Researcher: The target is the PH domain of the Dictyostelium discoideum PH and Rap-GAP domain-containing protein DDB_G0271806: HVYLEGELGKKKEGKGWKVRWMKLLEHSLVYYKSSKDKEPLGIVNLNECQDCEVNKESSNKFVVVHSSNRYYFKTNTKQELTQWVKSVKSRIP

The starting nanobody, numbered sequentially, is: QVQLQESGGGLVQSGGSLRLSCAASRNISRFFFMGWYRQAPGNQRELVASILLDGITYYVDSVKGRFTISRDIAENTVYLQMNSLNPEDTAVYYCKGLSQVGFEPPEYWGKGTQVTVSS

Modeller: All structures and outcomes here come from computation, not experiment.

Researcher: If I introduce Phe33Lys + Leu53Lys + Phe103Ile into the nanobody, does predicted binding go down?

Modeller: Yes, sharply, and no reliable pose emerges. In the starting binder, Phe33 in CDR1 rests on target Glu39 and Pro40, Leu53 in CDR2 grazes Ile43, and Phe103 in CDR3 lies against Glu13, Asn69 and Tyr71. Losing both broad rings may be the cost.

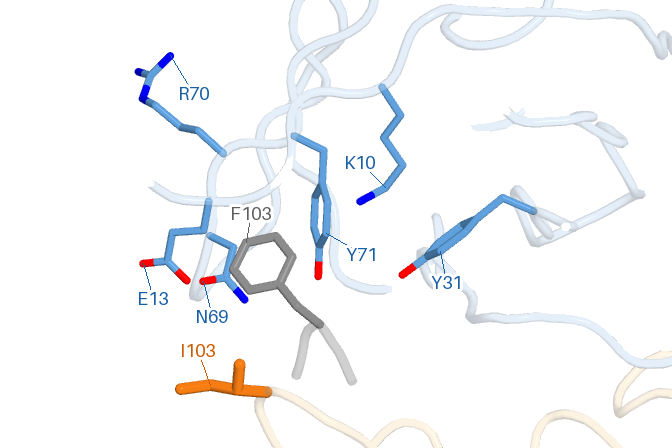
Phe103Ile overlaid on the earlier pose near target Glu13, Asn69 and Tyr71, with the old side chain gray, the new orange and target residues blue. Here and below, any dashes link polar atoms that lie close in one sampled model; the text goes by what most predictions agree on, which may be fewer bonds.

Researcher: Assume Phe32Met + Tyr58Asn + Glu104Trp. Is binding predicted to drop?

Modeller: Yes, steeply. Phe32 covers target Pro40, Gly42 and Ile43, whereas flexible methionine keeps Ile43 and shifts toward Asn45. Asn58 still meets target Lys38, and Trp104 finds no steady partner. Binder Gln100 and the Phe103 backbone also lose hydrogen bonds to target Asn45 and Tyr31, respectively.

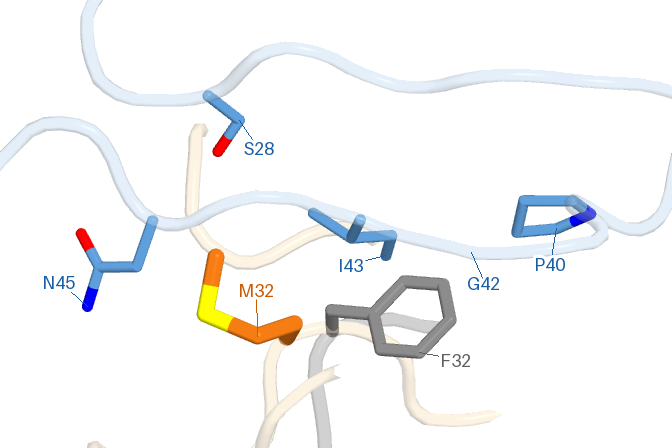
Phe32Met beside target Pro40, Gly42, Ile43 and Asn45.

Researcher: Compare Leu52Ile + Lys96Ala + Phe103Tyr with the best design so far. Which is predicted to bind more tightly?

Modeller: The existing design, by far; the mutant has no dependable pose. Alanine cannot keep Lys96's salt bridge to target Glu39, a plausible cause, though branching at 52 or the added hydroxyl at 103 could contribute.

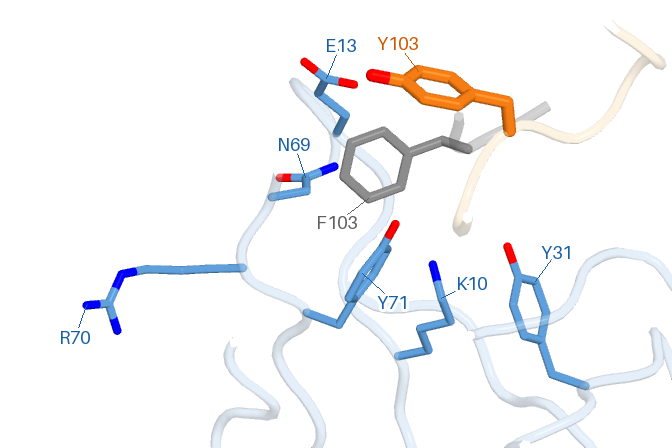
Phe103Tyr near target Glu13, Tyr31, Asn69 and Tyr71.

Researcher: Would Phe33Trp + Leu52Lys hurt the predicted grip?

Modeller: Yes, badly, leaving the placement uncertain. Tryptophan may be too large for Phe33's spot on target Pro40, and lysine puts charge where Leu52 brushes the target's largely nonpolar Leu25, Tyr32 and Pro40.

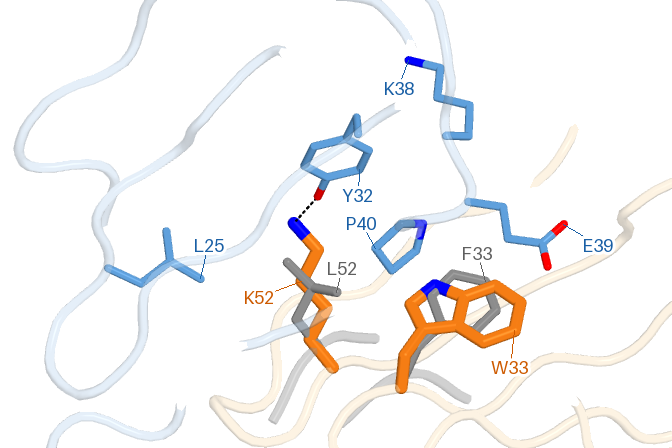
Phe33Trp + Leu52Lys near target Leu25, Tyr32, Glu39 and Pro40.

Researcher: With Asp54Tyr + Leu98Met + Gln100His, does predicted binding go down?

Modeller: No, it holds about steady, so the starting design stays. Tyr54 trades target Leu25 for packing on His27 and Asn45, with hydrogen bonds to Asn45 and Asn47. Met98 keeps target Glu39 but loses Pro40, and His100 drops the bond to Asn45. Gains and losses seem to cancel.

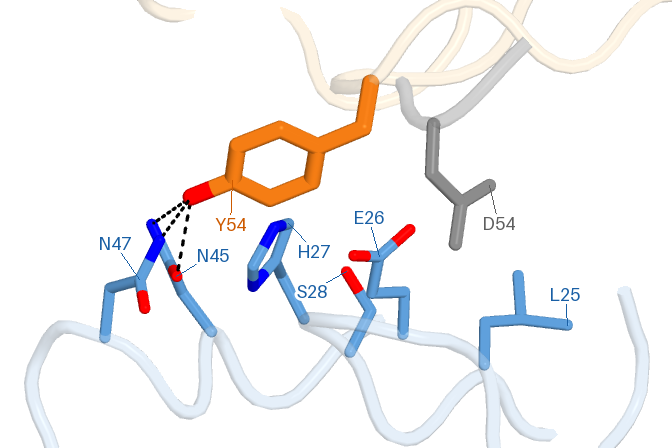
Asp54Tyr among target Leu25, His27, Asn45 and Asn47.

Researcher: Suppose we make Phe32Tyr + Phe33Leu. Is binding expected to fall?

Modeller: Yes, greatly, with no trustworthy pose. Both original rings lean on target Pro40, and proline stacks well against aromatic faces. Leucine lacks that face and tyrosine adds a polar tip; either might spoil the fit.

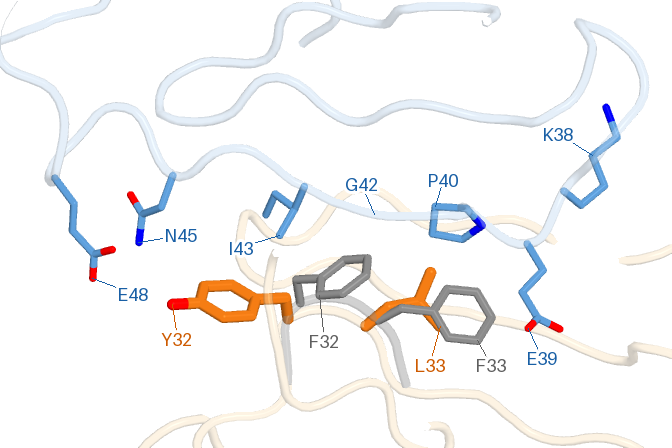
Phe32Tyr + Phe33Leu overlaid on the earlier pose near target Glu39, Pro40, Gly42 and Ile43.

Researcher: Which is modelled as tighter, Leu52Pro + Tyr58His + Pro105Arg or the best design so far?

Modeller: The existing design. Pro105 sits on target Leu41 and Gly42, and arginine replaces that packing with a hydrogen bond to Leu41's backbone. His58 keeps target Lys38, but Pro52 makes no lasting contact. Binder Phe103 lets go of Tyr31 and Tyr71, suggesting that CDR3 is unsettled.

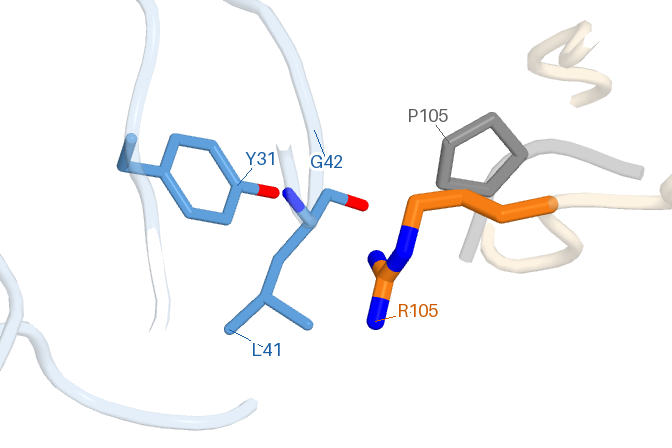
Pro105Arg beside target Tyr31, Leu41 and Gly42.

Researcher: Would Leu52Lys + Pro105Arg weaken the modelled hold?

Modeller: Yes, severely. Arg105 hydrogen-bonds to target Tyr31 and Leu41's backbone but approaches Lys10, another positive charge. Lys52 only skims target Tyr32. Repulsion and lost nonpolar contact may outweigh the new bonds.

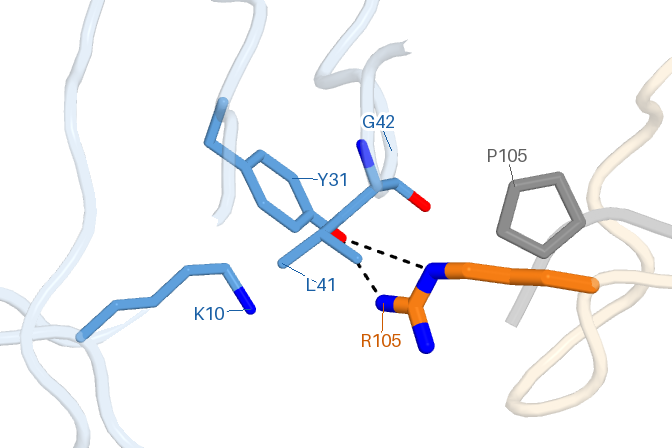
Pro105Arg near target Lys10, Tyr31 and Leu41.

Researcher: If I introduce Phe32Arg + Phe103His + Pro105Leu, does predicted binding decline?

Modeller: Yes, a great deal. Arg32 gains a salt bridge to target Glu48 but leaves Pro40 and Gly42. His103 hydrogen-bonds to target Asn69 but loses Glu13 and Tyr31, while Leu105 preserves proline's packing. Polar links apparently cannot replace what the phenyl rings provide.

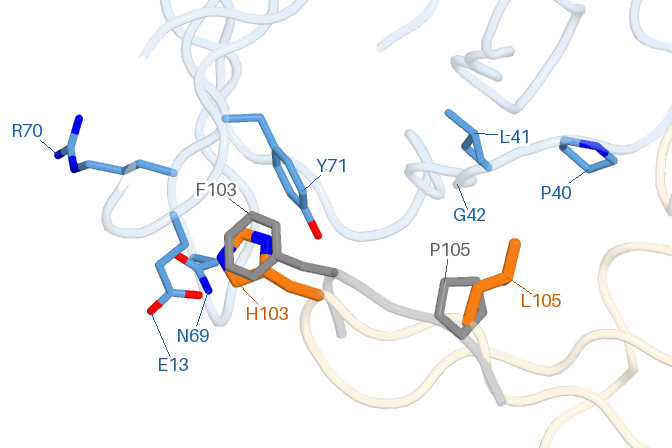
Phe103His + Pro105Leu near target Leu41, Gly42, Asn69 and Tyr71.

Researcher: Assume Tyr58Gly + Leu98Thr. Is binding predicted to drop?

Modeller: Yes, markedly. Glycine has no side chain to lay against target Lys38, and short threonine hardly reaches Glu39, where leucine covers both it and Pro40. Together they probably leave this target loop poorly covered.

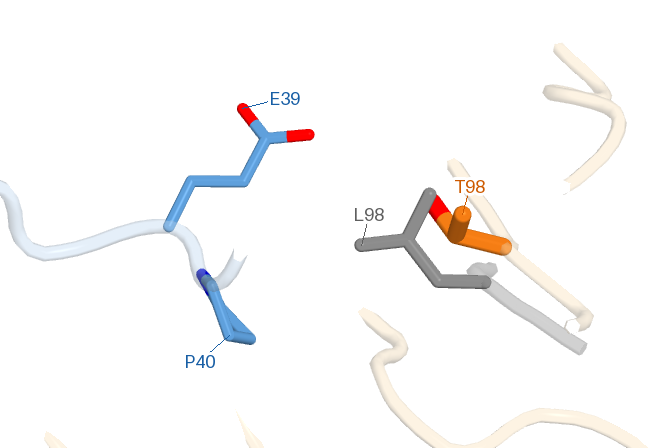
Leu98Thr beside target Glu39 and Pro40.

Researcher: Between Phe33Asn + Glu104Gln and the best design so far, which do the predictions favor?

Modeller: The existing design, overwhelmingly; the mutant's pose is unresolved. Glu104 only grazes target Lys12, so the likelier cause is small, polar asparagine replacing the ring against Glu39 and Pro40.

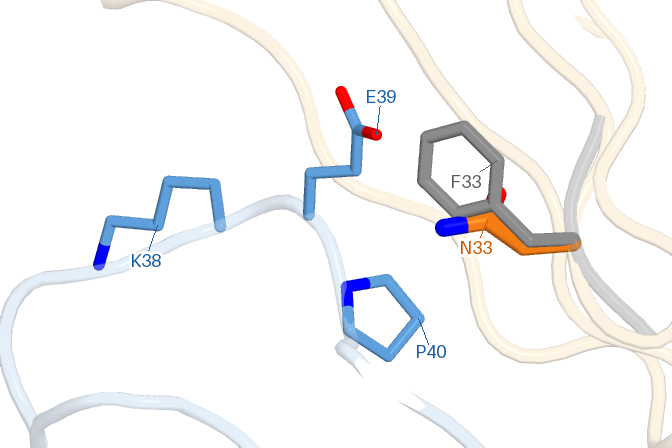
Phe33Asn overlaid on the earlier pose near target Lys38, Glu39 and Pro40.

Researcher: Would Asp54Leu + Leu98Trp hurt the computed grip?

Modeller: Yes, heavily, and no convincing pose remains. Leu54, beside target Leu25, lacks the side-chain hydrogen bonding available to aspartate or tyrosine. Tryptophan may crowd Glu39 and Pro40, where slimmer leucine and methionine fit.

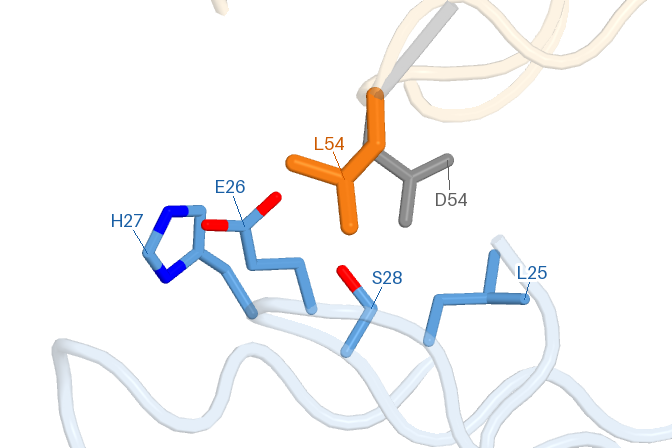
Asp54Leu overlaid on the earlier pose near target Leu25, Glu26, His27 and Ser28.

Researcher: With Ile56Val + Gly102Asn, does predicted binding go down?

Modeller: No, it goes up, and both changes carry forward. Val56 keeps target Leu25 but releases His1, and Asn102 has no steady partner. The gain may be indirect: binder Asp54 now hydrogen-bonds to target Ser28 and His27's backbone. Binder Gln100 switches from Asn45 to Tyr31, though Phe103 loses Glu13 and its own Tyr31 bond.

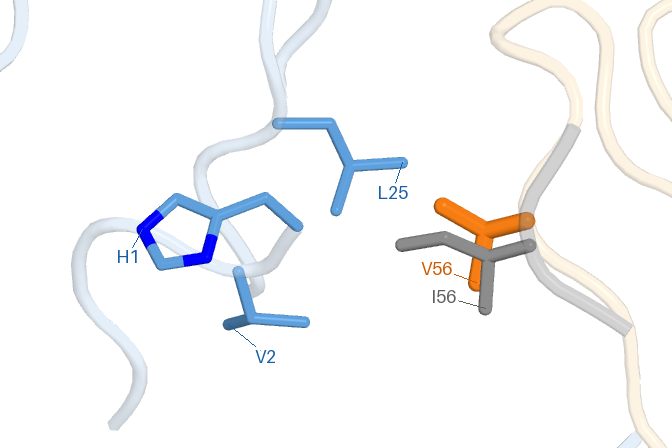
Ile56Val beside target His1, Val2 and Leu25.

Researcher: Suppose we add Phe32Val + Asp54Trp + Tyr58Trp. Is binding expected to fall?

Modeller: Yes, drastically, with no reliable pose. Trp54 removes the carboxylate now bonded to the target's Glu26–Ser28 turn. Val32 is probably too short to span target Pro40 through Ile43, and Trp58 adds bulk against Lys38.

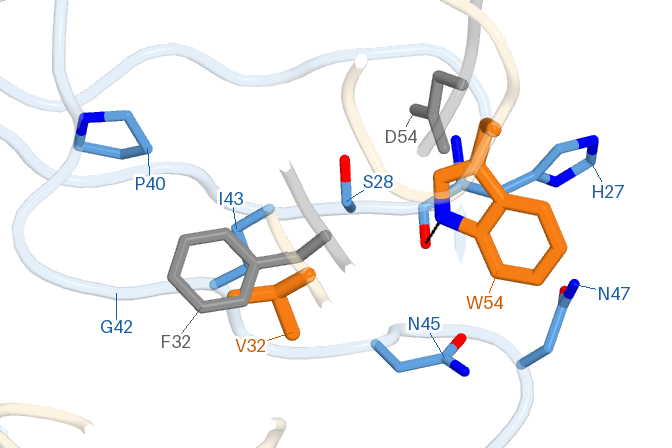
Asp54Trp + Phe32Val near target His27, Ser28, Pro40 and Ile43.

Researcher: Which is predicted to bind more tightly, Phe32Lys + Phe33Val + Leu53Trp or the best design so far?

Modeller: The existing design, by a wide margin; the mutant cannot be placed with confidence. Both CDR1 rings on target Pro40 are gone, which may suffice, whatever tryptophan does near Ile43 and Asn45.

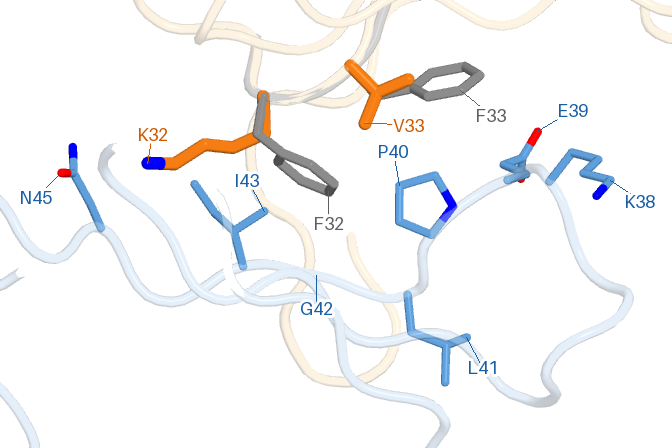
Phe32Lys + Phe33Val overlaid on the earlier pose near target Glu39, Pro40 and Ile43.

Researcher: Would Phe32Leu + Leu52Thr + Leu53Gly weaken the modelled hold?

Modeller: Yes, greatly, and the pose becomes doubtful. Each change trims nonpolar surface: at 32 over target Pro40 through Ile43, at 52 near Leu25 and Val30, and at 53 near Ile43. The fit may simply be too loose.

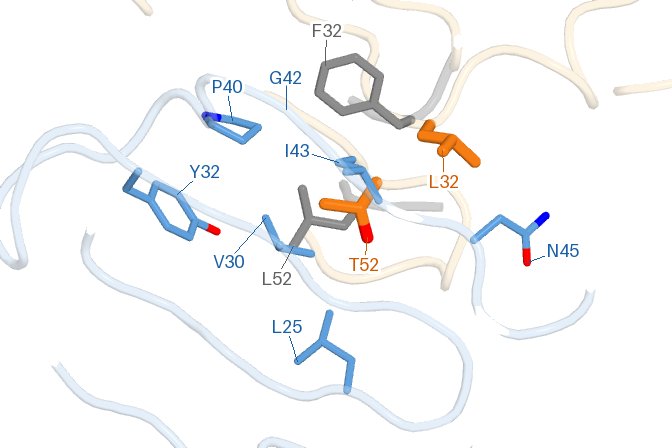
Phe32Leu + Leu52Thr near target Leu25, Val30, Pro40 and Ile43.

Researcher: If I introduce Leu52Phe + Tyr58Trp + Leu98Ile, does predicted binding decline?

Modeller: Yes, sharply, without a dependable pose. The chemistry is similar, but there is more bulk near target Tyr32 and Lys38 and different branching against Glu39 and Pro40. Shape seems to matter too.

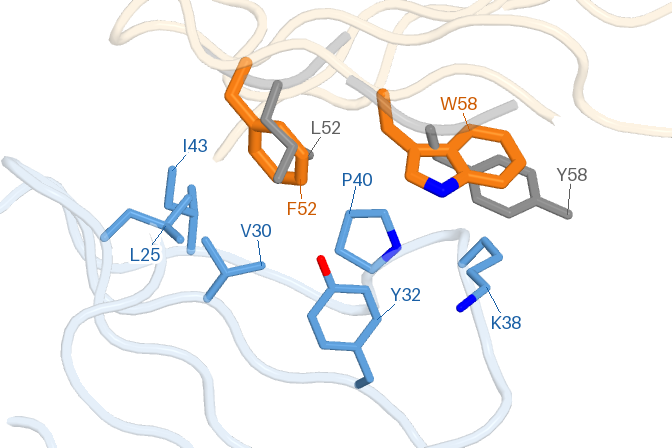
Leu52Phe + Tyr58Trp near target Leu25, Tyr32, Lys38 and Pro40.

Researcher: Assume Val101Ile + Pro105Val. Is binding predicted to drop?

Modeller: No, it stays roughly level, and neither change is kept. In the best design so far, neither position touches the target steadily, and Val105 only brushes Leu41 and Gly42. Binder Phe103 gains packing on Glu13 and Asn69, while Gln100 exchanges Tyr31 and Gly42 for Ile43.

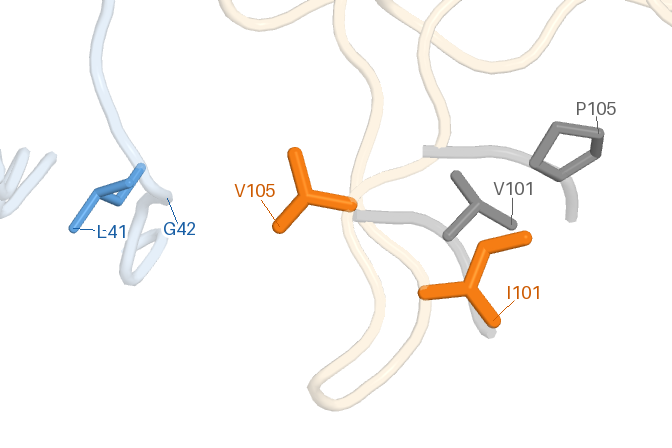
Pro105Val + Val101Ile near target Leu41 and Gly42, with the old binder overlaid on the new pose.

Researcher: Compare Leu53Lys + Pro105Val + Pro106Tyr with the best design so far. Which is modelled as tighter?

Modeller: The mutant, so all three changes stay. Lys53, like leucine, skims target Ile43 and Asn45; Val105 brushes Leu41 and Gly42; Tyr106 has no steady partner. Binder Phe103 gains packing on Asn69 and Tyr71, and Gln100 moves onto Ile43. Replacing both prolines might let CDR3 settle, but the previous mutant shifts similarly without benefit, so contacts don't fully explain the gain.

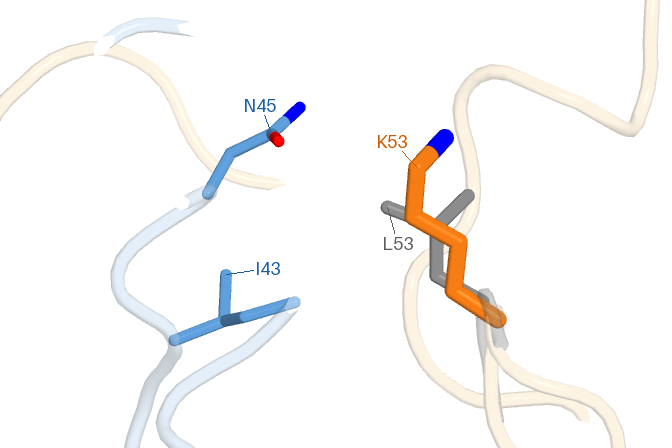
Leu53Lys beside target Ile43 and Asn45.

Researcher: Which design is best overall?

Modeller: The one carrying Leu53Lys + Ile56Val + Gly102Asn + Pro105Val + Pro106Tyr, predicted to bind far better than the start, with a confidently modelled interface: QVQLQESGGGLVQSGGSLRLSCAASRNISRFFFMGWYRQAPGNQRELVASILKDGVTYYVDSVKGRFTISRDIAENTVYLQMNSLNPEDTAVYYCKGLSQVNFEVYEYWGKGTQVTVSS

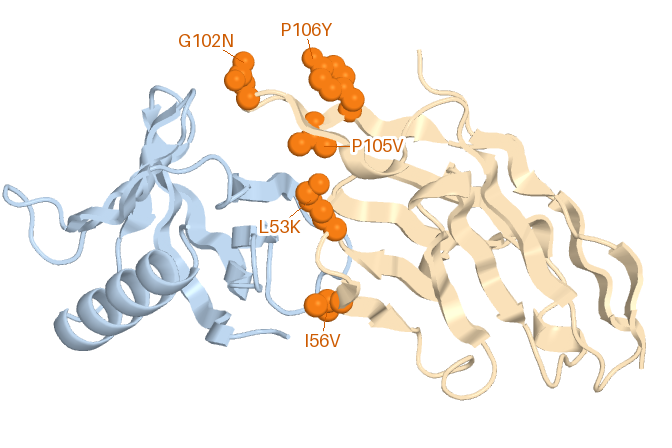
The final complex, with the target pale blue, the binder pale orange and side chains that differ from the start as orange spheres.

Researcher: What does this target want from a binder?

Modeller: The predictions favor phenylalanine at binder positions 32 and 33, covering target Glu39, Pro40, Gly42 and Ile43, and at 103, against Glu13, Asn69 and Tyr71. They favor leucine at 52 and 98 for nonpolar packing, and Tyr58 along target Lys38. Target Glu39 is met by a salt bridge from Lys96 and a hydrogen bond from framework Tyr37, while Asp54 suits the Glu26–Ser28 turn. Gln100 and Asn102 end up hydrogen-bonded to target Ile43's backbone and Ser68, respectively.

Changes always come in groups, so individual roles are inferred. Still, the predictions argue against replacing those phenylalanines, reshaping Leu52 or Tyr58, or putting arginine at 105 near target Lys10. They favor keeping the core intact and adjusting its edges.